A tryptophan on a β-strand, set among leucine and valine side chains and near a helix bearing acidic residues, is the landmark of this site on an archaeal CRM domain-containing protein. The binder is an antibody Fv.

Target: MAKDRFTPITVRIGKDGITDSVVSELSDQLSKRGLVKAKANRGMLNGSSERTDAFEGLADATGSLLVHSRGNIAVFWSGRS

Starting design: VH: QVQLVQSGAEVKKPGSSVKVSCKASGGTGKYQLISWVRQAPGQGLEWMGWILNQVDIGNYAQKFQGRVIITADESSNTAYMELNSLKSEDTAVYYCAKYANNDNGDEGAANAFAFKIWGQGTMVTVSS VL: DIVLTQTPLSLPVSLGDQASISCRSSQSLVRSNGGSFFHWYLQKPGQSPKLLIYKASTRASGVPDRFSGSGSGTDFTLKISRVEAEDLGVYFCSQRSYSNIYTFGAGTKLELK

Co-folded model of the target and the binder:
Amino acid sequence: MAKDRFTPITVRIGKDGITDSVVSELSDQLSKRGLVKAKANRGMLNGSSERTDAFEGLADATGSLLVHSRGNIAVFWSGRS
Amino acid sequence: QVQLVQSGAEVKKPGSSVKVSCKASGGTGKYQLISWVRQAPGQGLEWMGWILNQVDIGNYAQKFQGRVIITADESSNTAYMELNSLKSEDTAVYYCAKYANNDNGDEGAANAFAFKIWGQGTMVTVSS
Amino acid sequence: DIVLTQTPLSLPVSLGDQASISCRSSQSLVRSNGGSFFHWYLQKPGQSPKLLIYKASTRASGVPDRFSGSGSGTDFTLKISRVEAEDLGVYFCSQRSYSNIYTFGAGTKLELK
């Protein structure tokens, strides 16, 4: 389906994975923007299943919805109109 | 209170296309997630896909890949579902639906993307 | 795709009866936060579907307390403590999967004996 072309990457997920600081950063940006694009650094998550599980876990931890993921890129929506 | 108002019933021939509109009125939100769900006569509900308005992010059910195009027009607050190469088995009522908005006490339903607000439905009949 | 299997497909009742409808998911729907994107809808004759229960057990605004939902993982139940005429119709369970796919159960028709 169509690509999200408007949102720059503003959250990066480093080698330590989904840390409390990543959750806090994503939550903070979602309160400001509503829609946030994140990127997991190459090699920290193996396979598409592990990436999807991690991204969904991040959505759950931030009370948001994972609306798109492709490769190491995920887009999160706050659920607020 | 948000309402979803759909375009009128259509009669189509096999092989043609239909484009159903769904206008959200009464809402003021920047982002609207609109899903399309159909129901053949006497049958259950079948999810077709969704779009997140304004950013052109969406997903389709695999059954409809290649035949369905779901779009949105931000300026008119209207979503569209176009179904191509119609067959008689596409005869159904087509609904648009969205999550609860945050001002009606169902904020948790919005976060779970439960469909609180439904259009009135559009009957599409495909017959020779 | 996650398949939702509802039982029974038809549930004849008398007004005032307790009714119970089951929905089983082909995969666990438990999220990492312990919740589930699992919902119940009622479609009354001639009407659009209406949200009854979201996240397995939370009643949507305006839904009477005679409706209750329970379950987690793969097994979910909707109960009606005392069926009223306005409760007649078809009940659908639904879920949103991790792959952003929504699916519905086939429906359970609640109808008078």
């Amino acid at each position: 389906m169509a690509k999200d072309r408007f949102t720059p990457i503003t959250v990066r997920i480093g080698k330590d994975g989904i840390t409390d600081s990543v959750v806090s950063e994503l939550s903070d940006q979602l309160s400001k923007r509503g829609l946030v694009k994140a990127k997991a650094n190459r090699g920290m998550l193996n396979g598409s299943s592990e990436r999807t599980d991690a991204f969904e876990g991040l959505a759950d931890a931030t009370g948001s919805l994972l609306v798109h993921s492709r490769g190491n890129i995920a887009v999160f929506w706050s659920g607020r109109s | 209170q948000v309402q979803l108002v759909q375009s009128g019933a259509e009669v189509k021939k096999p092989g043609s296309s239909v484009k159903v509109s769904c206008k959200a009125s009464g809402g003021t939100g920047k982002y609207q997630l609109i899903s399309w769900v159909r129901q053949a006569p006497g049958q259950g509900l079948e999810w077709m896909g969704w779009i997140l308005n304004q950013v052109d992010i969406g997903n389709y059910a695999q059954k409809f890949q290649g035949r369905v195009i779901i779009t949105a027009d931000e300026s008119s607050n209207t979503a569209y579902m176009e179904l191509n190469s119609l067959k008689s088995e596409d005869t159904a009522v087509y609904y648009c639906a969205k999550y609860a908005n945050n001002d009606n006490g169902d904020e948790g339903a919005a976060n779970a993307f439960a469909f609180k607000i439904w259009g009135q439905g559009t009957m599409v009949t495909v017959s020779s | 795709d996650i398949v939702l299997t509802q039982t029974p497909l038809s549930l004849p009742v008398s007004l005032g009866d307790q009714a119970s409808i089951s929905c089983r998911s082909s995969q666990s729907l438990v999220r990492s936060n312990g919740g589930s994107f699992f919902h119940w809808y009622l479609q009354k004759p001639g009407q659009s579907p209406k949200l009854l229960i979201y996240k397995a057990s939370t009643r949507a605004s305006g839904v009477p307390d005679r409706f209750s939902g329970s379950g987690s993982g793969t097994d979910f139940t909707l109960k009606i403590s005392r069926v009223e005429a306005e409760d007649l119709g078809v009940y659908f369970c639904s879920q949103r999967s991790y792959s952003n796919i929504y699916t519905f159960g086939a429906g359970t028709k609640l109808e008078l004996k």

H: and L: mark the binder's heavy and light chains, and residues without a prefix belong to the target. Numbering runs sequentially along each chain. Every structure and outcome here is computed, with nothing measured at the bench.

Initially, heavy-chain side chains gather around the tryptophan, W77, and the strand residues L35, L65 and V67, while the light chain meets E56 and D60 on the helix. Each step applies its swaps to the baseline, the best design so far.

Step 1. What happens with H:Y31I, H:N59V, H:Y99Q and H:F113K?

Prediction: The variant ranks far worse. H:Y31 in CDR-H1, and H:Y99 and H:F113 in CDR-H3, all lie against W77, with H:Y31 also reaching L35 and H:F113 reaching L65. H:N59 in CDR-H2 only grazes M1. The variant has no reliable placement, so its contacts are unknown. Stripping these rings from around the tryptophan is a plausible cause, though no single swap can be blamed.

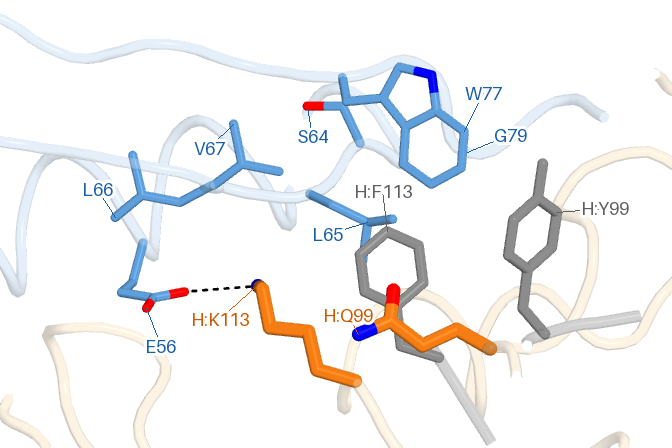
H:F113K and H:Y99Q with target E56, S64, L65, L66, V67, W77 and G79; old side chains are gray, new ones orange and target residues blue. The close-ups each come from a single predicted structure, whose polar contacts are dashed; the text goes by what most predictions agree on, which may be fewer bonds.

Step 2. How does H:W50L with L:R31Y fare?

Prediction: Predicted binding is much weaker. In the baseline, H:W50 of CDR-H2 covers V67, and L:R31 of CDR-L1 forms salt bridges with E56 and D60. Leucine offers less surface, and tyrosine has no positive charge for the acidic helix. Either could matter, but the model cannot settle on a pose that would show which.

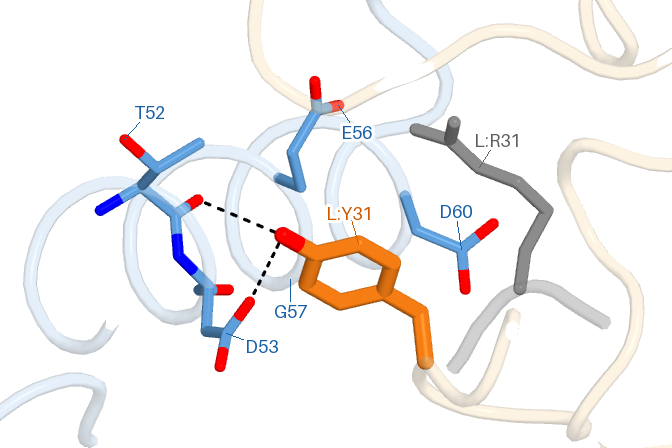
L:R31Y with target T52, D53, E56, G57 and D60.

Step 3. What do H:N111Y and H:F113D do in CDR-H3?

Prediction: The ranking is essentially unchanged, and the baseline stays. H:N111 brushed G63 and S78, and H:F113 rested against L65 and W77. Neither replacement keeps a lasting contact, and the salt bridges from L:R31 and L:R96 to E56 also vanish. The contacts do not explain why these losses are tolerated.

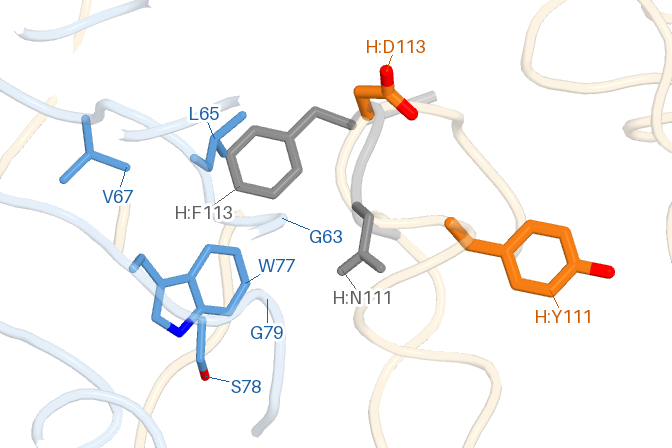
H:F113D and H:N111Y with target G63, L65, V67, W77, S78 and G79.

Step 4. What follows from H:D56G and L:S32G?

Prediction: The pair is expected to hurt. H:D56 in CDR-H2 only skims A2 and K3, whereas L:S32 in CDR-L1 hydrogen-bonds to D60 through both backbone and side chain. Glycine removes that hydroxyl and may loosen both loops, although the variant's pose is too uncertain to confirm it.

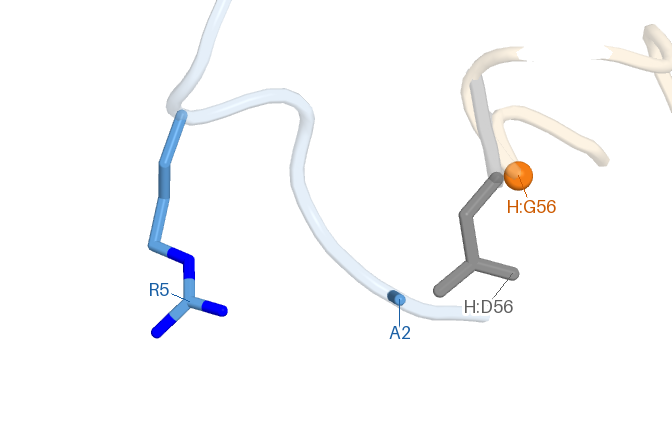
H:D56G with target A2 and R5.

Step 5. Where do H:Y31M and H:D56A leave the design?

Prediction: Predicted affinity is lower. The methionine does not take over the tyrosine's contacts with L35 and W77, and the alanine makes no persistent contact. H:Q32 now meets W77, while framework residue H:Y60 leaves M1. A flexible chain may be a poor substitute for a flat ring here, but H:D56A could share the blame.

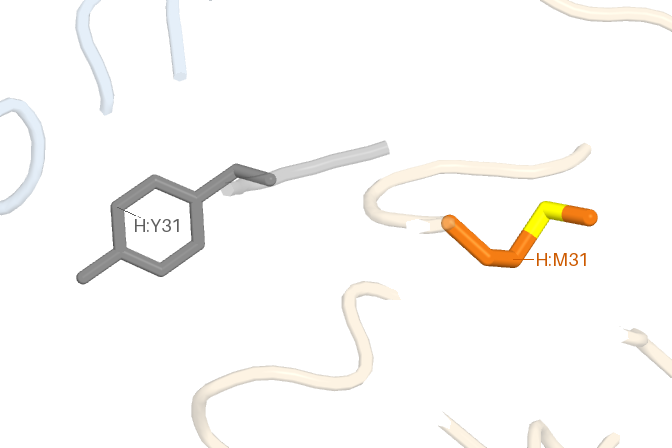
H:Y31M, with the old binder laid onto the new pose and no target residue close enough to draw.

Step 6. What is the effect of H:G29V, L:S32Y, L:N33A and L:R96Y?

Prediction: Much weaker binding is predicted. H:G29 in CDR-H1 is marginal, just reaching S81. The others face the helix: L:S32 and L:N33 engage D60, and L:R96 in CDR-L3 pairs with E56 while leaning on L65. No trustworthy pose emerges. Replacing several polar partners of the acidic residues at once may be the problem.

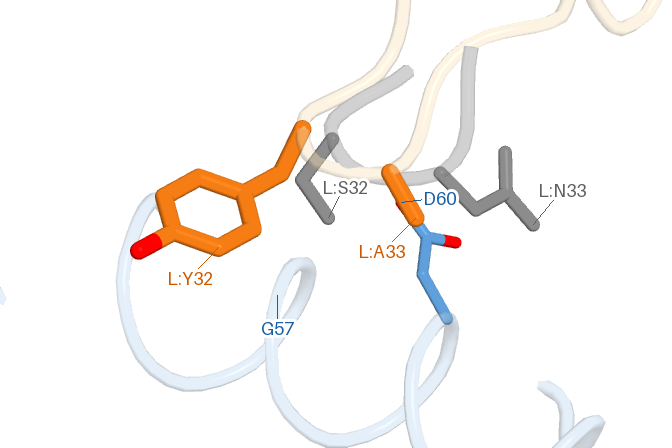
L:S32Y and L:N33A with target G57 and D60, the variant laid onto the earlier design's pose.

Step 7. How does H:D56G combine with H:F113R?

Prediction: This design ranks far below the baseline. It gives up the faint contact of H:D56 with A2 and K3 and puts arginine where phenylalanine met L65 and W77, and the model cannot place it with confidence. H:D56G accompanied a smaller drop in step 4, which casts suspicion on the arginine. Since aspartate was tolerated in step 3, length or positive charge is a likelier problem than loss of the ring alone.

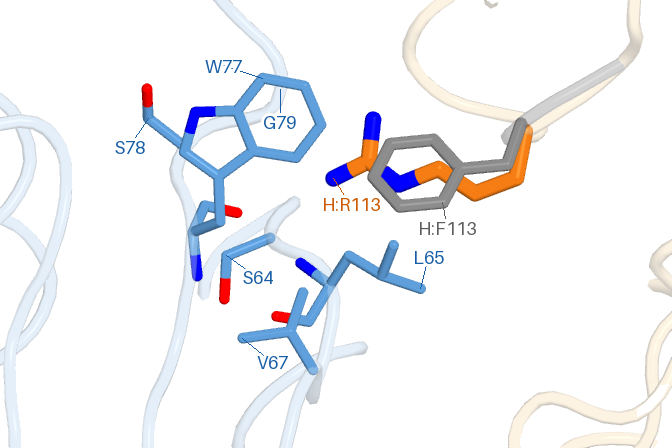
H:F113R with target S64, L65, V67, W77, S78 and G79, the variant laid onto the earlier design's pose.

Step 8. What comes of H:G105Y, H:A109S, L:F37W and L:Y98P?

Prediction: Predicted affinity is higher, and all four swaps enter the baseline. In CDR-H3, the glycine had no regular partner, but H:Y105 lies against L30, S31 and S78 and hydrogen-bonds to the T62 backbone. Position H:109 stays out of the interface. In CDR-L1, L:W37 hydrogen-bonds to D60, which phenylalanine, lacking a ring NH, could not do. In CDR-L3, L:P98 touches E56 as the tyrosine did.

The pose also shifts. H:N101 gains a hydrogen bond to S81 and L:N33 one to the D60 backbone, and H:F113 reaches G79. H:I57 leaves D4, H:Y60 leaves M1, and L:R31 loses its salt bridge to E56. The new tyrosine and tryptophan are plausible contributors, but the credit belongs to the set.

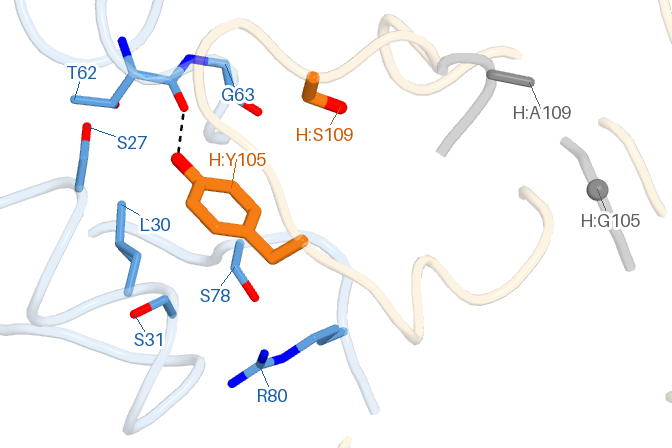
H:G105Y and H:A109S with target S27, L30, S31, T62, G63, S78 and R80, the old binder laid onto the new pose.

Step 9. What do H:E107G and L:N100P bring?

Prediction: The design ranks better, so both swaps are carried forward. In CDR-H3, H:E107 lay against S27, while the glycine just brushes T62 and G63. In CDR-L3, proline keeps the asparagine's contact with L65 but gives up its hydrogen bond to the L66 backbone. Instead, L:P98 bonds backbone to backbone with L66 and touches D60, and L:S99 hydrogen-bonds to E56. CDR-L3 seems to sit better against the strand, though either swap could be responsible.

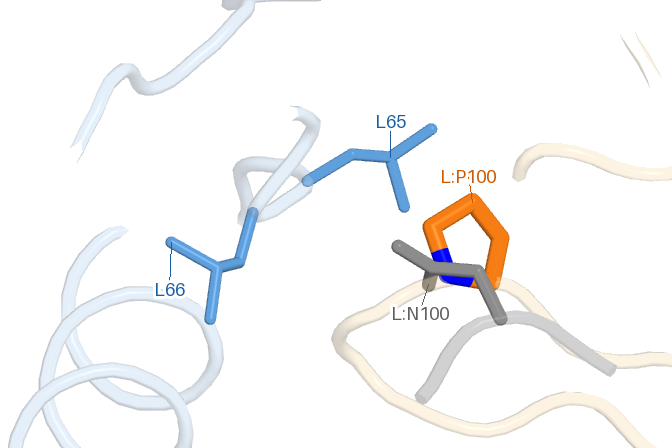
L:N100P with target L65 and L66.

Step 10. What happens with H:Q54E and H:N102W?

Prediction: Together they are expected to hurt. H:Q54 in CDR-H2 had no consistent contact, and the glutamate's backbone now hydrogen-bonds to K3. In CDR-H3, tryptophan rests against R80, where asparagine only grazed G79 and R80. These added contacts do not account for the decline.

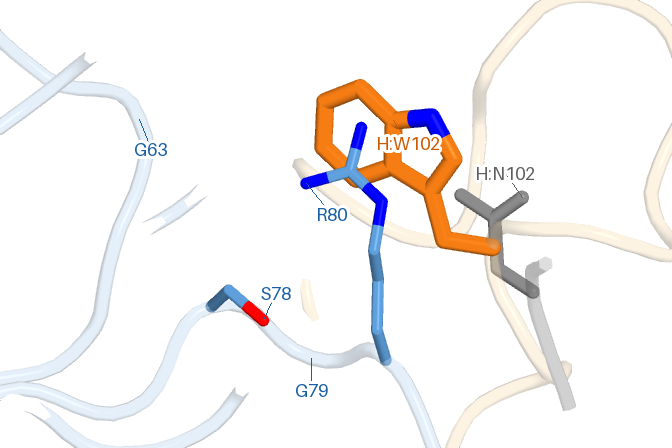
H:N102W with target G63, S78, G79 and R80.

Step 11. How do H:D106Y and L:P98V compare with the baseline?

Prediction: Predicted binding is weaker. H:D106 in CDR-H3 had no firm partner, and tyrosine merely skims S31. L:V98 only brushes T52 and E56, losing the proline's fit against E56 and D60 and its backbone bond to L66. Bonds gained from H:K30 to S81, and from L:R31 and the L:S99 backbone to E56, do not compensate. Proline may hold the loop in a shape that suits the strand.

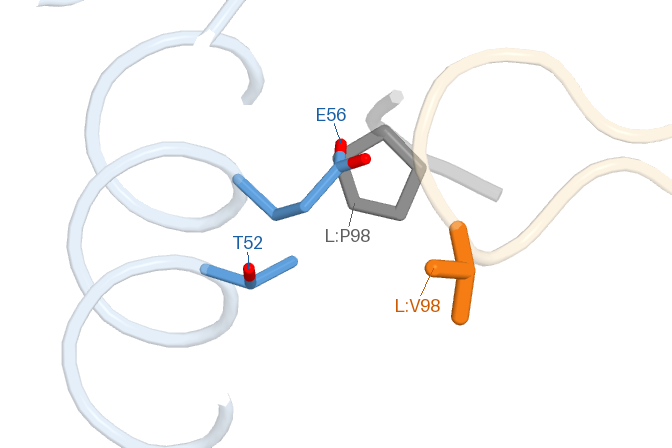
L:P98V with target T52 and E56, the old binder laid onto the new pose.

Step 12. What results from H:Q54W, H:D106W, L:W37A and L:P100S?

Prediction: Predicted affinity is far lower. The new tryptophans replace residues that were off the interface and add only a light touch between H:W54 and K3. L:A37 cannot make the tryptophan's bond to D60. L:S100 trades contact with L65 for a hydrogen bond to the L66 backbone, while L:P98 loses L66 and D60 and L:S99 loses E56. H:Y31 and H:N101 gain bonds to S81, and L:S32 one to D60, but the disrupted light-chain contacts probably outweigh them.

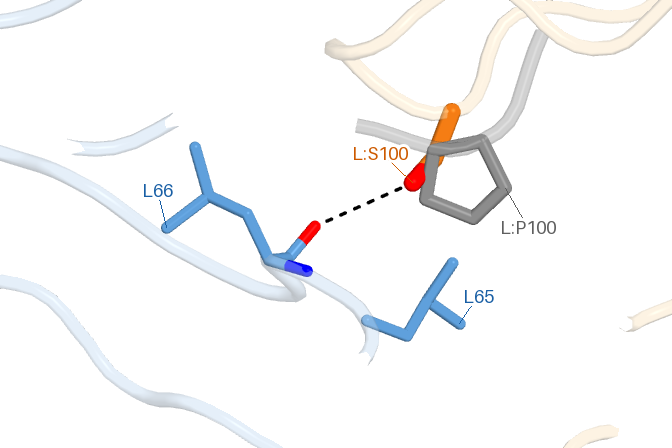
L:P100S with target L65 and L66.

Step 13. What do H:N111D and L:R96L change?

Prediction: The variant ranks worse. The aspartate loses the asparagine's slight contact with S78, and leucine lies against L65 just as arginine did. L:W37 gains G63, while L:N33 loses its bond to the D60 backbone. Both swaps make the binder more negative, which may suit the acidic helix poorly, even though L:R96 had no salt bridge in this baseline.

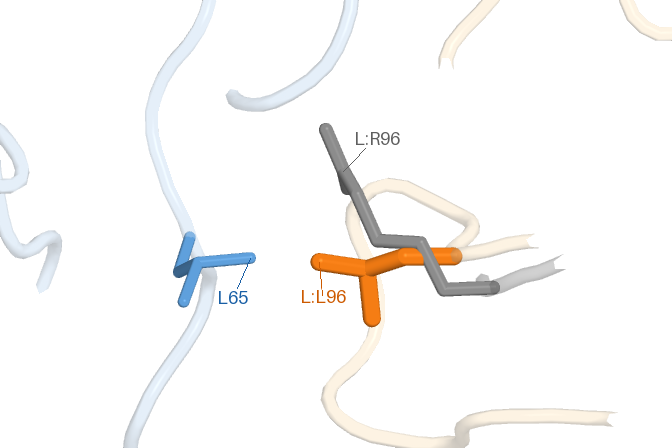
L:R96L with target L65.

Step 14. What about H:D106Y with H:F113Y?

Prediction: These swaps are expected to hurt a great deal. Position H:106 makes no stable contact either way. H:F113 nestled among S64, L65, W77, S78 and G79, but tyrosine keeps only L65 and hydrogen-bonds to the L66 backbone, while L:P98 loses L66 and D60. The hydroxyl may compete with CDR-L3 for the strand. Like lysine and arginine, tyrosine reaches farther than phenylalanine, though H:D106Y, also present in step 11, may contribute.

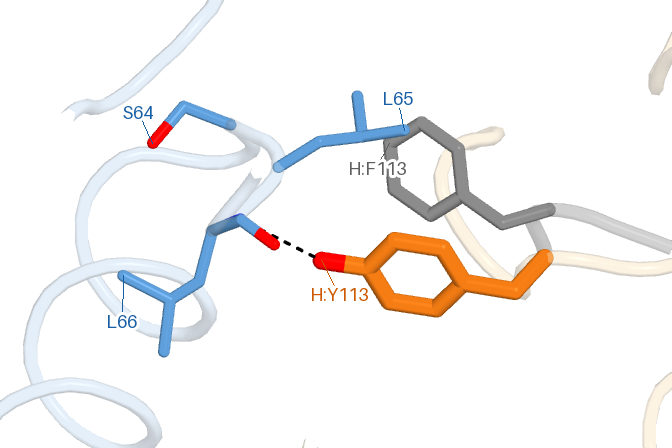
H:F113Y with target S64, L65 and L66, the old binder laid onto the new pose.

Step 15. What is the outcome of H:N102P and L:P100A?

Prediction: Predicted binding is about the same, and the baseline is kept. H:P102 sits more closely against G79 and R80 than asparagine did. L:A100 preserves the contact with L65, although L:S99 loses its bond to E56. Proline therefore seems dispensable at L:100, unless the two swaps offset each other.

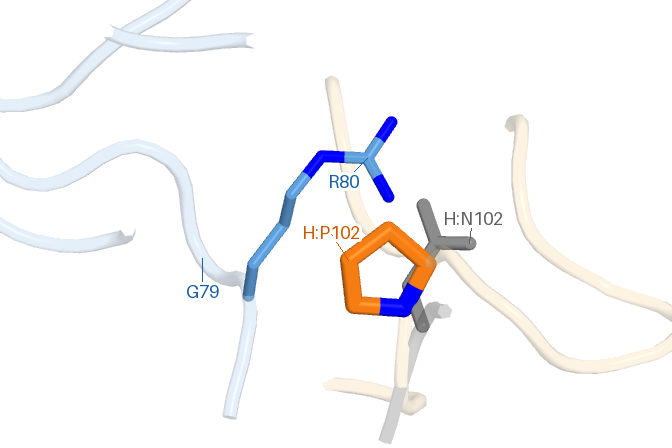
H:N102P with target G79 and R80.

The best design is the baseline from step 9, carrying H:G105Y, H:E107G, H:A109S, L:F37W, L:Y98P and L:N100P. It ranks far better than the start, and its predicted interface is moderately confident.

Final design: VH: QVQLVQSGAEVKKPGSSVKVSCKASGGTGKYQLISWVRQAPGQGLEWMGWILNQVDIGNYAQKFQGRVIITADESSNTAYMELNSLKSEDTAVYYCAKYANNDNYDGGSANAFAFKIWGQGTMVTVSS VL: DIVLTQTPLSLPVSLGDQASISCRSSQSLVRSNGGSWFHWYLQKPGQSPKLLIYKASTRASGVPDRFSGSGSGTDFTLKISRVEAEDLGVYFCSQRSPSPIYTFGAGTKLELK

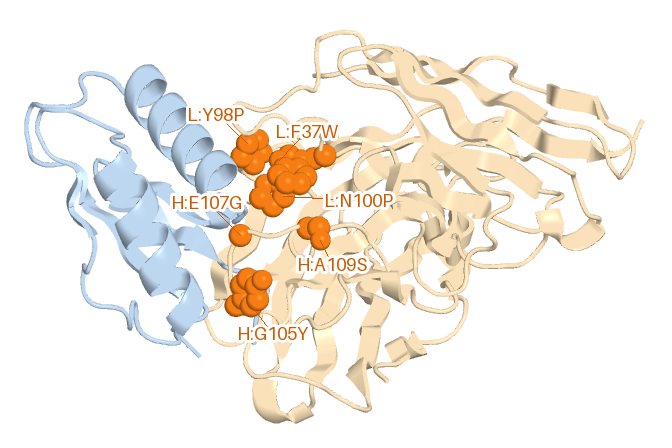
The final complex, with the target pale blue, the binder pale orange and side chains that differ from the start as orange spheres.

The predictions favor aromatic and aliphatic cover for the target's strands: H:Y31, H:L33, H:L52, H:Y99 and H:F113 around W77, H:V55 at L35, and H:W50 and H:I57 over V67. Phenylalanine suits H:113, although aspartate was tolerated once. H:Y105 arrived with an improvement, but it is not among the final model's main contacts.

At the helix, they favor positive charge and hydrogen-bond donors, with L:R31, L:N33 and L:W37 at D60 and L:S99 at E56. Between helix and strand, they favor arginine at L:96, proline at L:98 with its backbone paired to L66, and a small nonpolar residue at L:100 against L65.

The predictions argue against longer side chains at H:113, stripping the rings around W77, removing the partners of D60, and adding bulk at H:102 or H:106. Every swap was tested alongside others, so each of these preferences is an inference.